Student: The target is a secreted protein from Legionellaceae: MKKWMVLAASLMMSNIHAEQSWCGYKDYFRIYSASHPGAVITRGYSDQDVMLQILGPHSFEITDSYQCHAGYALVTVGDDQNNWCVLDIKDGPLINHPVVHASCNGLRYVSTQYDGFNTYSYTIYLD

The starting antibody Fv is: VH: QVQLVQSGAEVKKPGSSVKVSCKASGGNFKYYTYSWVRQAPGQGLEYLGWIIPIVDRAKYNEKFKGRVTITADKSTSTAYMELSSLRSEDTAVYYCARGSIPGLPGLEGDYWGQGTMVTVSS VL: DVVMTQSPLSLPVTLGQPASISCRSSQSLLQEYLPTFLYWFQQRPGQSPRRLIYKVSNRDSGVPDRFSGSGSGTDFTLKISRVEAEDVGVYYCMQDQYEPATFGQGTKLEIK

A model of the two together, with the target as the first chain:
Amino acid sequence: MKKWMVLAASLMMSNIHAEQSWCGYKDYFRIYSASHPGAVITRGYSDQDVMLQILGPHSFEITDSYQCHAGYALVTVGDDQNNWCVLDIKDGPLINHPVVHASCNGLRYVSTQYDGFNTYSYTIYLD
Amino acid sequence: QVQLVQSGAEVKKPGSSVKVSCKASGGNFKYYTYSWVRQAPGQGLEYLGWIIPIVDRAKYNEKFKGRVTITADKSTSTAYMELSSLRSEDTAVYYCARGSIPGLPGLEGDYWGQGTMVTVSS
Amino acid sequence: DVVMTQSPLSLPVTLGQPASISCRSSQSLLQEYLPTFLYWFQQRPGQSPRRLIYKVSNRDSGVPDRFSGSGSGTDFTLKISRVEAEDVGVYYCMQDQYEPATFGQGTKLEIK
């Protein structure tokens, strides 16, 4: 039973690349703004406990670290009209859903929505 | 106009600590990234770390992690760098620097303070 | 750490002539969907560093148009089309693509 639960958790985490991410989940994020379609990801940073990868102008992923600790990522979003957000995203193997805090100018953080059943996918809505 | 004004020169003994201040003017202190860089006499530039006050997160060069602490006081618009367990090789000019893009992590170095000489002598 | 190697380390130039400074990184600074965080700084004698170029090729406000940056991947160049007396100082490249941020050794530009 316990080994099956660990295996099931590992299988849910099997969408994680590399053999060194045994403890880690991979969470996918999209940025969506109907009111500011020109706002794009401008930079990303993560601490040593998670790995951030920018996948496109509106998408990124966070992978749990090799040390299976909770960590954070900073993702900046902005346009050339001084509309921006700093997204502070806490994620980790024991966090059911990533916790997003935002500091914004000209944009407004609305919500982070889990995209659906059996996905590790989220949409961050900015207005 | 953005200005970064640093605290004055310090002479320290090995094993002690130093805390350098960097007061920002020109508005919106909490939204920018403040970084610390040092330069030993006759030598190049070396990155120490940064802080983003609005999210209260700091990052340190691993070479100095454990000895360096970077903080910010939003009420006084002042960033601080404290270096502990000082050695003679820590003798250097310490600079603070600010980025130009709000919330952008990392060292951008758009604005620089005047520098603070820290001398560690036995 | 990413090692940044500058060439030359000493650059004597005749006034009015062009100057070129090379900066090479120990690993590629290309990241898909991100700009390259490669910077150039000038440090005049006795002064704080001053940023000239950000993200490879963008001049800061107030930087004369005789300064230009170029490059990609591992190879980057700062050019001064016509050297003036005020350009004397040490020039540093810096990368902040990968933590920690690292600087080149510096190139001392002198008028000969």

Tutor: All structures and binding outcomes here are computed predictions, not measurements.

Student: Numbering each chain sequentially, suppose VL Y33R and P35A are present. Is this a poorer binder?

Tutor: Yes, it is predicted to be far poorer. In the parent, VL Tyr33 rests against target Leu55 and Gly56, while VL Pro35 grazes target Thr42. The variant has no reliable placement. Losing the aromatic ring or the proline's rigidity could be responsible.

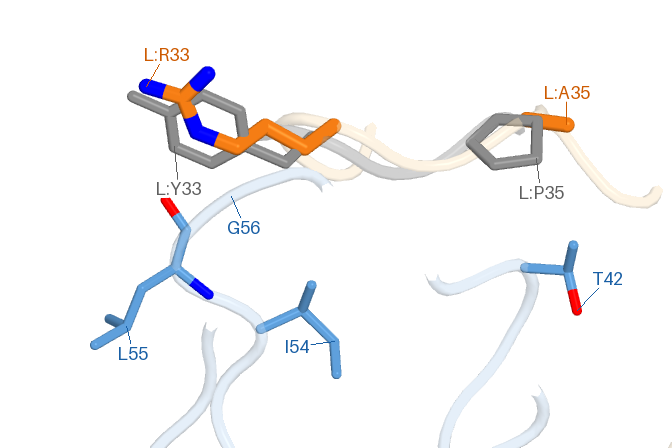
VL Y33R and P35A beside target Thr42, Leu55 and Gly56, with old side chains gray, new ones orange and target residues blue. Only one of the repeated predictions is pictured each time, with dashes for its possible hydrogen bonds; some don't hold up in repeat predictions, and the text doesn't count them.

Student: I'm considering ordering VH Y31V with R57N. Does it bind better or worse?

Tutor: Worse; predicted binding drops sharply, leaving no convincing pose. The parent's VH Tyr31 leans on target Trp84, and VH Arg57 lies against target Tyr72 and Leu74 while forming a salt bridge with Asp88. Both replacements are shorter, and asparagine lacks the charge.

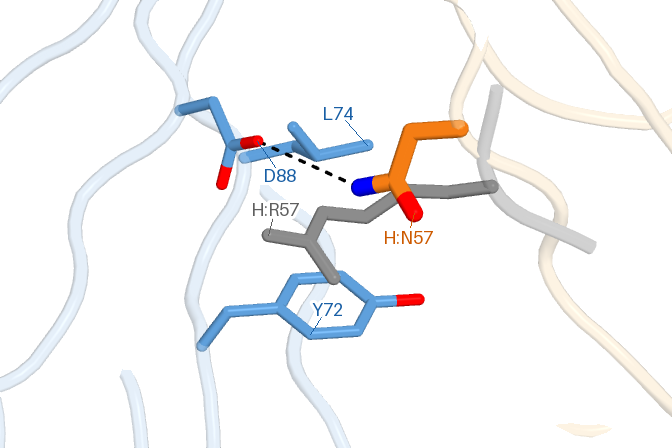
VH R57N near target Tyr72, Leu74 and Asp88.

Student: Does VL L34I compromise binding?

Tutor: Yes, it is predicted to. Leucine brushes target Thr42, Arg43 and Ile54, whereas isoleucine settles against Ile54 alone. VH Pro105 also gains a backbone hydrogen bond to target Arg43, so the contacts don't readily explain the decline.

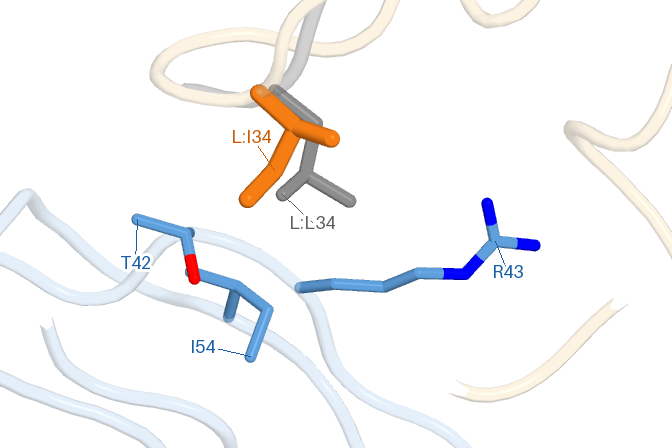
VL L34I beside target Thr42, Arg43 and Ile54.

Student: Describe how VH R57V binds compared with the parent.

Tutor: Far more weakly, in the prediction, and its placement is uncertain. This step isolates VH Arg57. Valine probably cannot replace arginine's long reach across target Tyr72 and Leu74, and it offers Asp88 no positive charge.

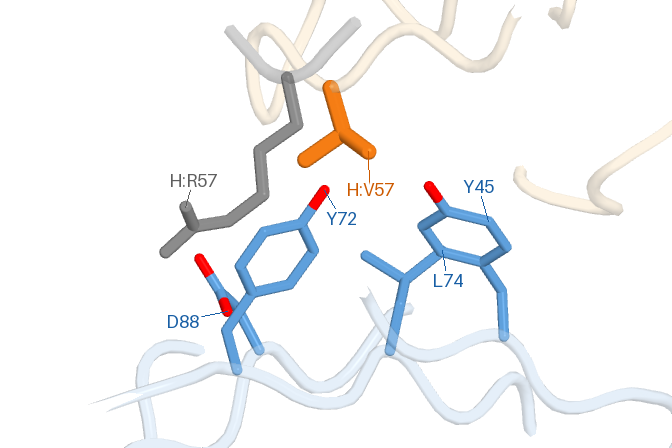
VH R57V near target Tyr72, Leu74 and Asp88.

Student: Is VH T33H with G99Q favourable?

Tutor: No, it is computed to be strongly unfavourable. Neither original residue touches the target consistently, yet no dependable pose remains. The larger side chains may crowd the binding loops out of shape.

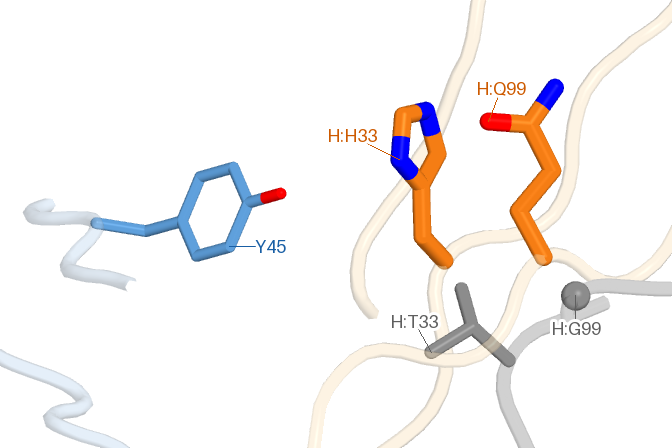
VH T33H and G99Q with target Tyr45.

Student: Suppose the starting design carries VH Y31K and K59V. Does it become a poorer binder?

Tutor: No, a better one by prediction, and it becomes the parent. VH Lys31 keeps tyrosine's contact with target Trp84 and adds a hydrogen bond to Asn105, which suits a hydrocarbon stem with a polar tip. VH Val59 gives up lysine's hydrogen bond and packing with target Tyr45.

The pose shifts too. VH Ile101 now meets target Thr76, Trp84 and Val86, while VH Pro102 leaves Trp84, and VH Leu104 and Pro105 leave target Arg43. Neither substitution can take sole credit.

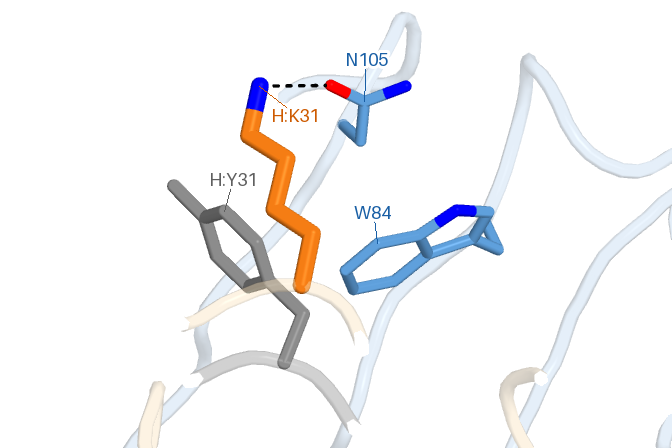
VH Y31K beside target Trp84 and Asn105.

Student: If I order VH I101Y with VL F37D, should I expect better or worse binding?

Tutor: Worse; modelled binding drops. VH Tyr101 touches target Gln81 instead of the Thr76, Trp84 and Val86 patch, and the pose moves. VL Asp37 trades phenylalanine's packing against target Arg43 for a salt bridge. That charge pair apparently doesn't repay the lost nonpolar contact.

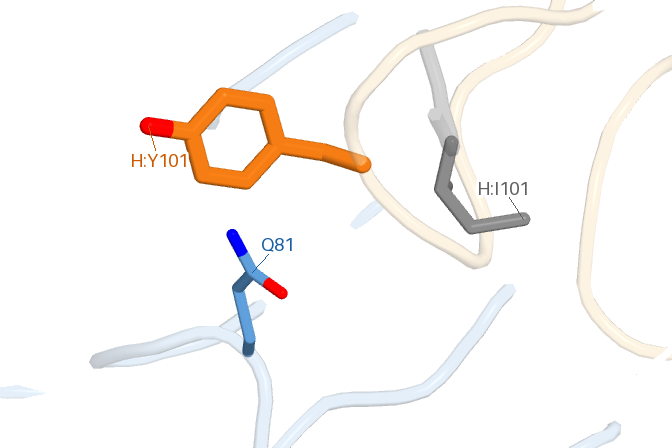
VH I101Y near target Gln81, with the old binder laid onto the new pose.

Student: Do VH K31L and A58V compromise binding?

Tutor: Yes, predicted binding weakens. VH Leu31 still touches target Trp84, but its side chain cannot hydrogen-bond to Asn105. VH residue 58 only skims target Tyr72 either way. The pose shifts, taking VH Ile101 off target Thr76 and Trp84, which may add to the loss.

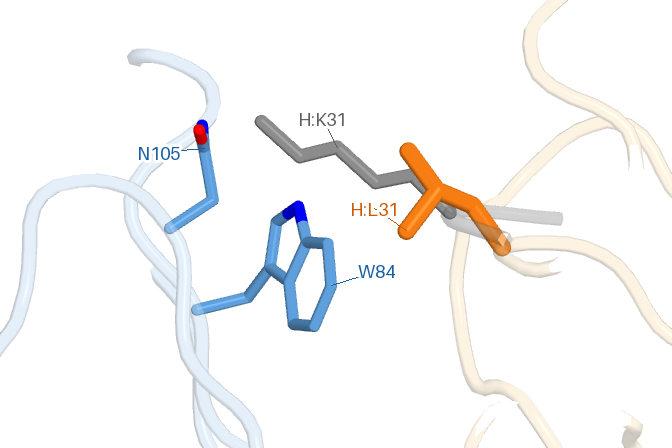
VH K31L beside target Trp84 and Asn105.

Student: How does VH S100P compare with the parent?

Tutor: It is predicted to bind more tightly and is carried forward. Serine and proline both just graze target Gln81, and VH Ile101 loses its contact with target Val86, so contacts don't account for the gain. Proline restricts the backbone and may hold CDR-H3 in a useful shape.

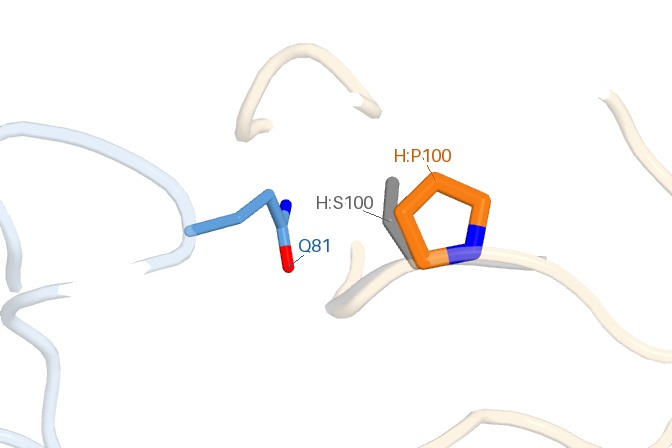
VH S100P near target Gln81.

Student: Could you say whether VH V59K with D110S is favourable?

Tutor: Yes, it is predicted to be, and this becomes the parent. Valine brushes target Tyr45, Tyr72 and Leu74, whereas the restored lysine hydrogen-bonds to the backbone of target Ser46. VH residue 110 has no lasting target contact in either form. Elsewhere, VH Val55 gains target Leu74 and VH Ile101 regains target Val86, though VH Arg57 packs less against target Asp88. The new bond may help, but this step doesn't separate the substitutions.

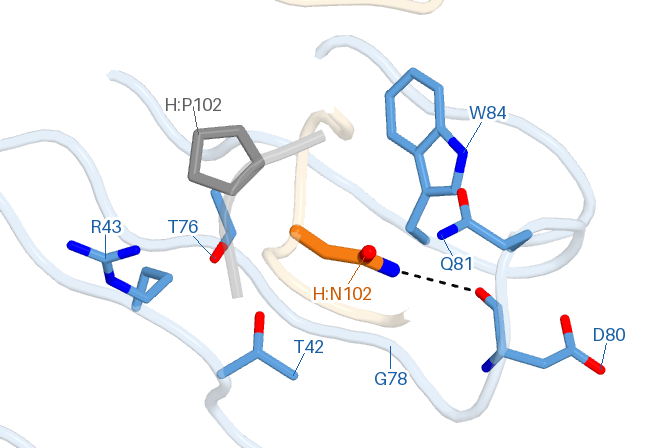
VH P102N near target Thr42, Arg43, Thr76 and Trp84.

Student: Suppose VH I54V and P102N are made before that pair, directly on the parent that has just gained S100P. Is that a poorer binder?

Tutor: Yes, far poorer in the prediction, so the parent remains the one with V59K and D110S. VH Val54 still touches target Ser103 but loses isoleucine's backbone hydrogen bond to it. VH Asn102 contacts target Thr42 and Trp84 without proline's packing against Arg43 and Tyr45, and VH Leu104 slips off target Gly78 and Gln81. A looser CDR-H3 could contribute, as could the lost bond.

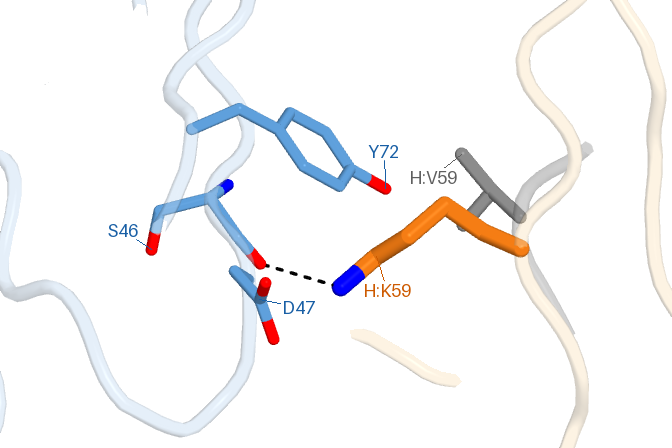
VH V59K near target Ser46, Asp47 and Tyr72, with the old binder laid onto the new pose.

Student: I'm weighing an order for VH V55A. Is it better or worse than the parent?

Tutor: Neither; predicted binding is about the same, and the parent stays. Alanine keeps valine's contact with target Val86 but loses Leu74, while VH Ile54 picks up target Trp84, perhaps compensating.

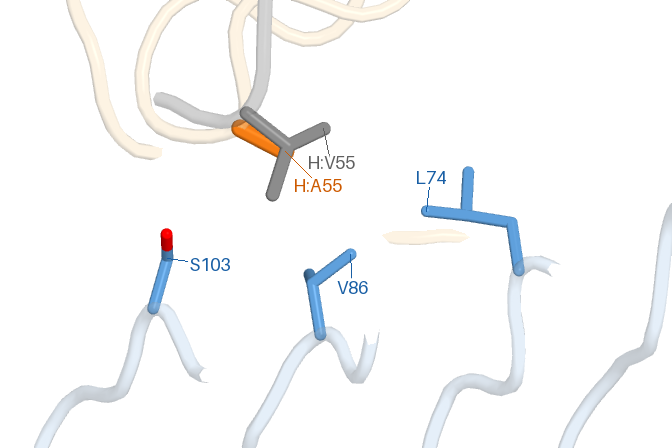
VH V55A beside target Leu74, Val86 and Ser103.

Student: Does VH I54L compromise binding?

Tutor: Yes, it is expected to. Leucine touches target Trp84 as well as Ser103, but the backbone hydrogen bond to Ser103 disappears. So do the packing of VH Lys31 against target Asn105 and the bond from VH Pro102 to target Thr42. Isoleucine's particular shape seems to matter, since valine also lacks the Ser103 bond.

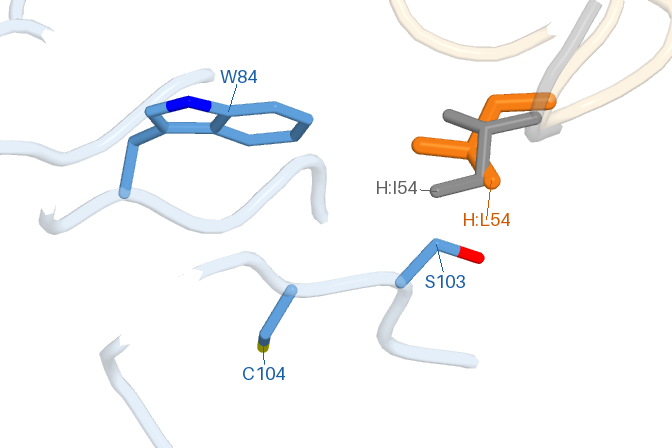
VH I54L beside target Trp84, Ser103 and Cys104.

Student: Describe how VH P102T with VL Y33M binds.

Tutor: It is modelled to bind far more weakly than the parent. VH Thr102 keeps target Tyr45 but loses Arg43 and the backbone hydrogen bonds to Thr42 and Thr76. VL Met33 reaches only target Gly56, where tyrosine's flat ring spans Leu55 through Pro57. Either loss could matter.

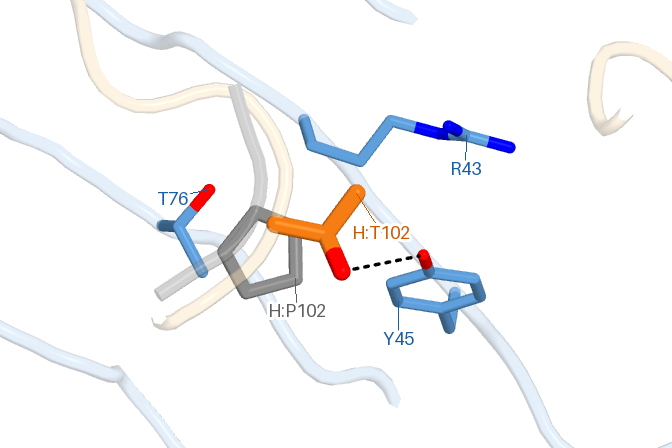
VH P102T beside target Arg43, Tyr45 and Thr76.

Student: Is VH K31L with VL F37Y a favourable change?

Tutor: No, the prediction is unfavourable. VL Tyr37 preserves the contact with target Arg43 and adds a hydrogen bond to the Thr42 backbone. However, VH Leu31 again loses target Asn105, and CDR-H3 loses contacts with target Thr42 and Gln81. Both steps containing K31L decline, which suggests a role for lysine without isolating it.

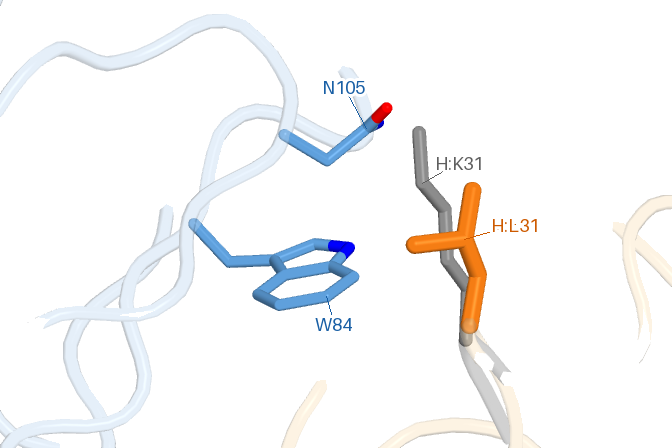
VH K31L near target Trp84 and Asn105.

Student: Which design is best overall?

Tutor: The one carrying VH Y31K, S100P and D110S, with VH Lys59 restored and VL unchanged. It is predicted to bind far better than the start, with a confidently modelled interface: VH: QVQLVQSGAEVKKPGSSVKVSCKASGGNFKKYTYSWVRQAPGQGLEYLGWIIPIVDRAKYNEKFKGRVTITADKSTSTAYMELSSLRSEDTAVYYCARGPIPGLPGLEGSYWGQGTMVTVSS VL: DVVMTQSPLSLPVTLGQPASISCRSSQSLLQEYLPTFLYWFQQRPGQSPRRLIYKVSNRDSGVPDRFSGSGSGTDFTLKISRVEAEDVGVYYCMQDQYEPATFGQGTKLEIK

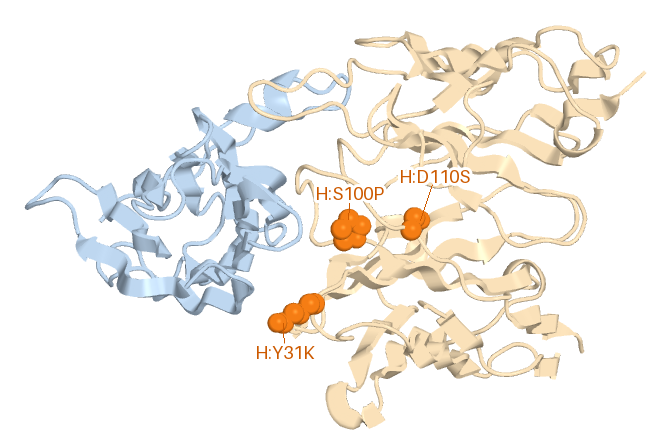
The final complex, with the target pale blue, the binder pale orange and side chains that differ from the start as orange spheres.

Student: What does this target want from a binder?

Tutor: The predictions favour arginine at VH 57, spanning target Tyr72 and Leu74 and pairing with Asp88. They also favour isoleucine at VH 54 against target Ser103, proline at VH 100, and leucine at VL 34 beside target Thr42 and Ile54. Single substitutions support each of these.

Paired substitutions point less firmly to lysine at VH 31 for target Trp84 and Asn105, and isoleucine at VH 101 for target Thr76, Trp84 and Val86. They likewise suggest proline at VH 102 against target Arg43 and Tyr45, and aromatic rings at VL 33 and 37, over target Leu55 to Pro57 and Arg43 respectively. VL Asp96 supplies a salt bridge to target Arg43, though it is never varied.

VH 55 tolerates alanine, but the predictions argue against shortening VH Arg57, enlarging VH 33 and 99 together, or treating leucine and isoleucine as interchangeable.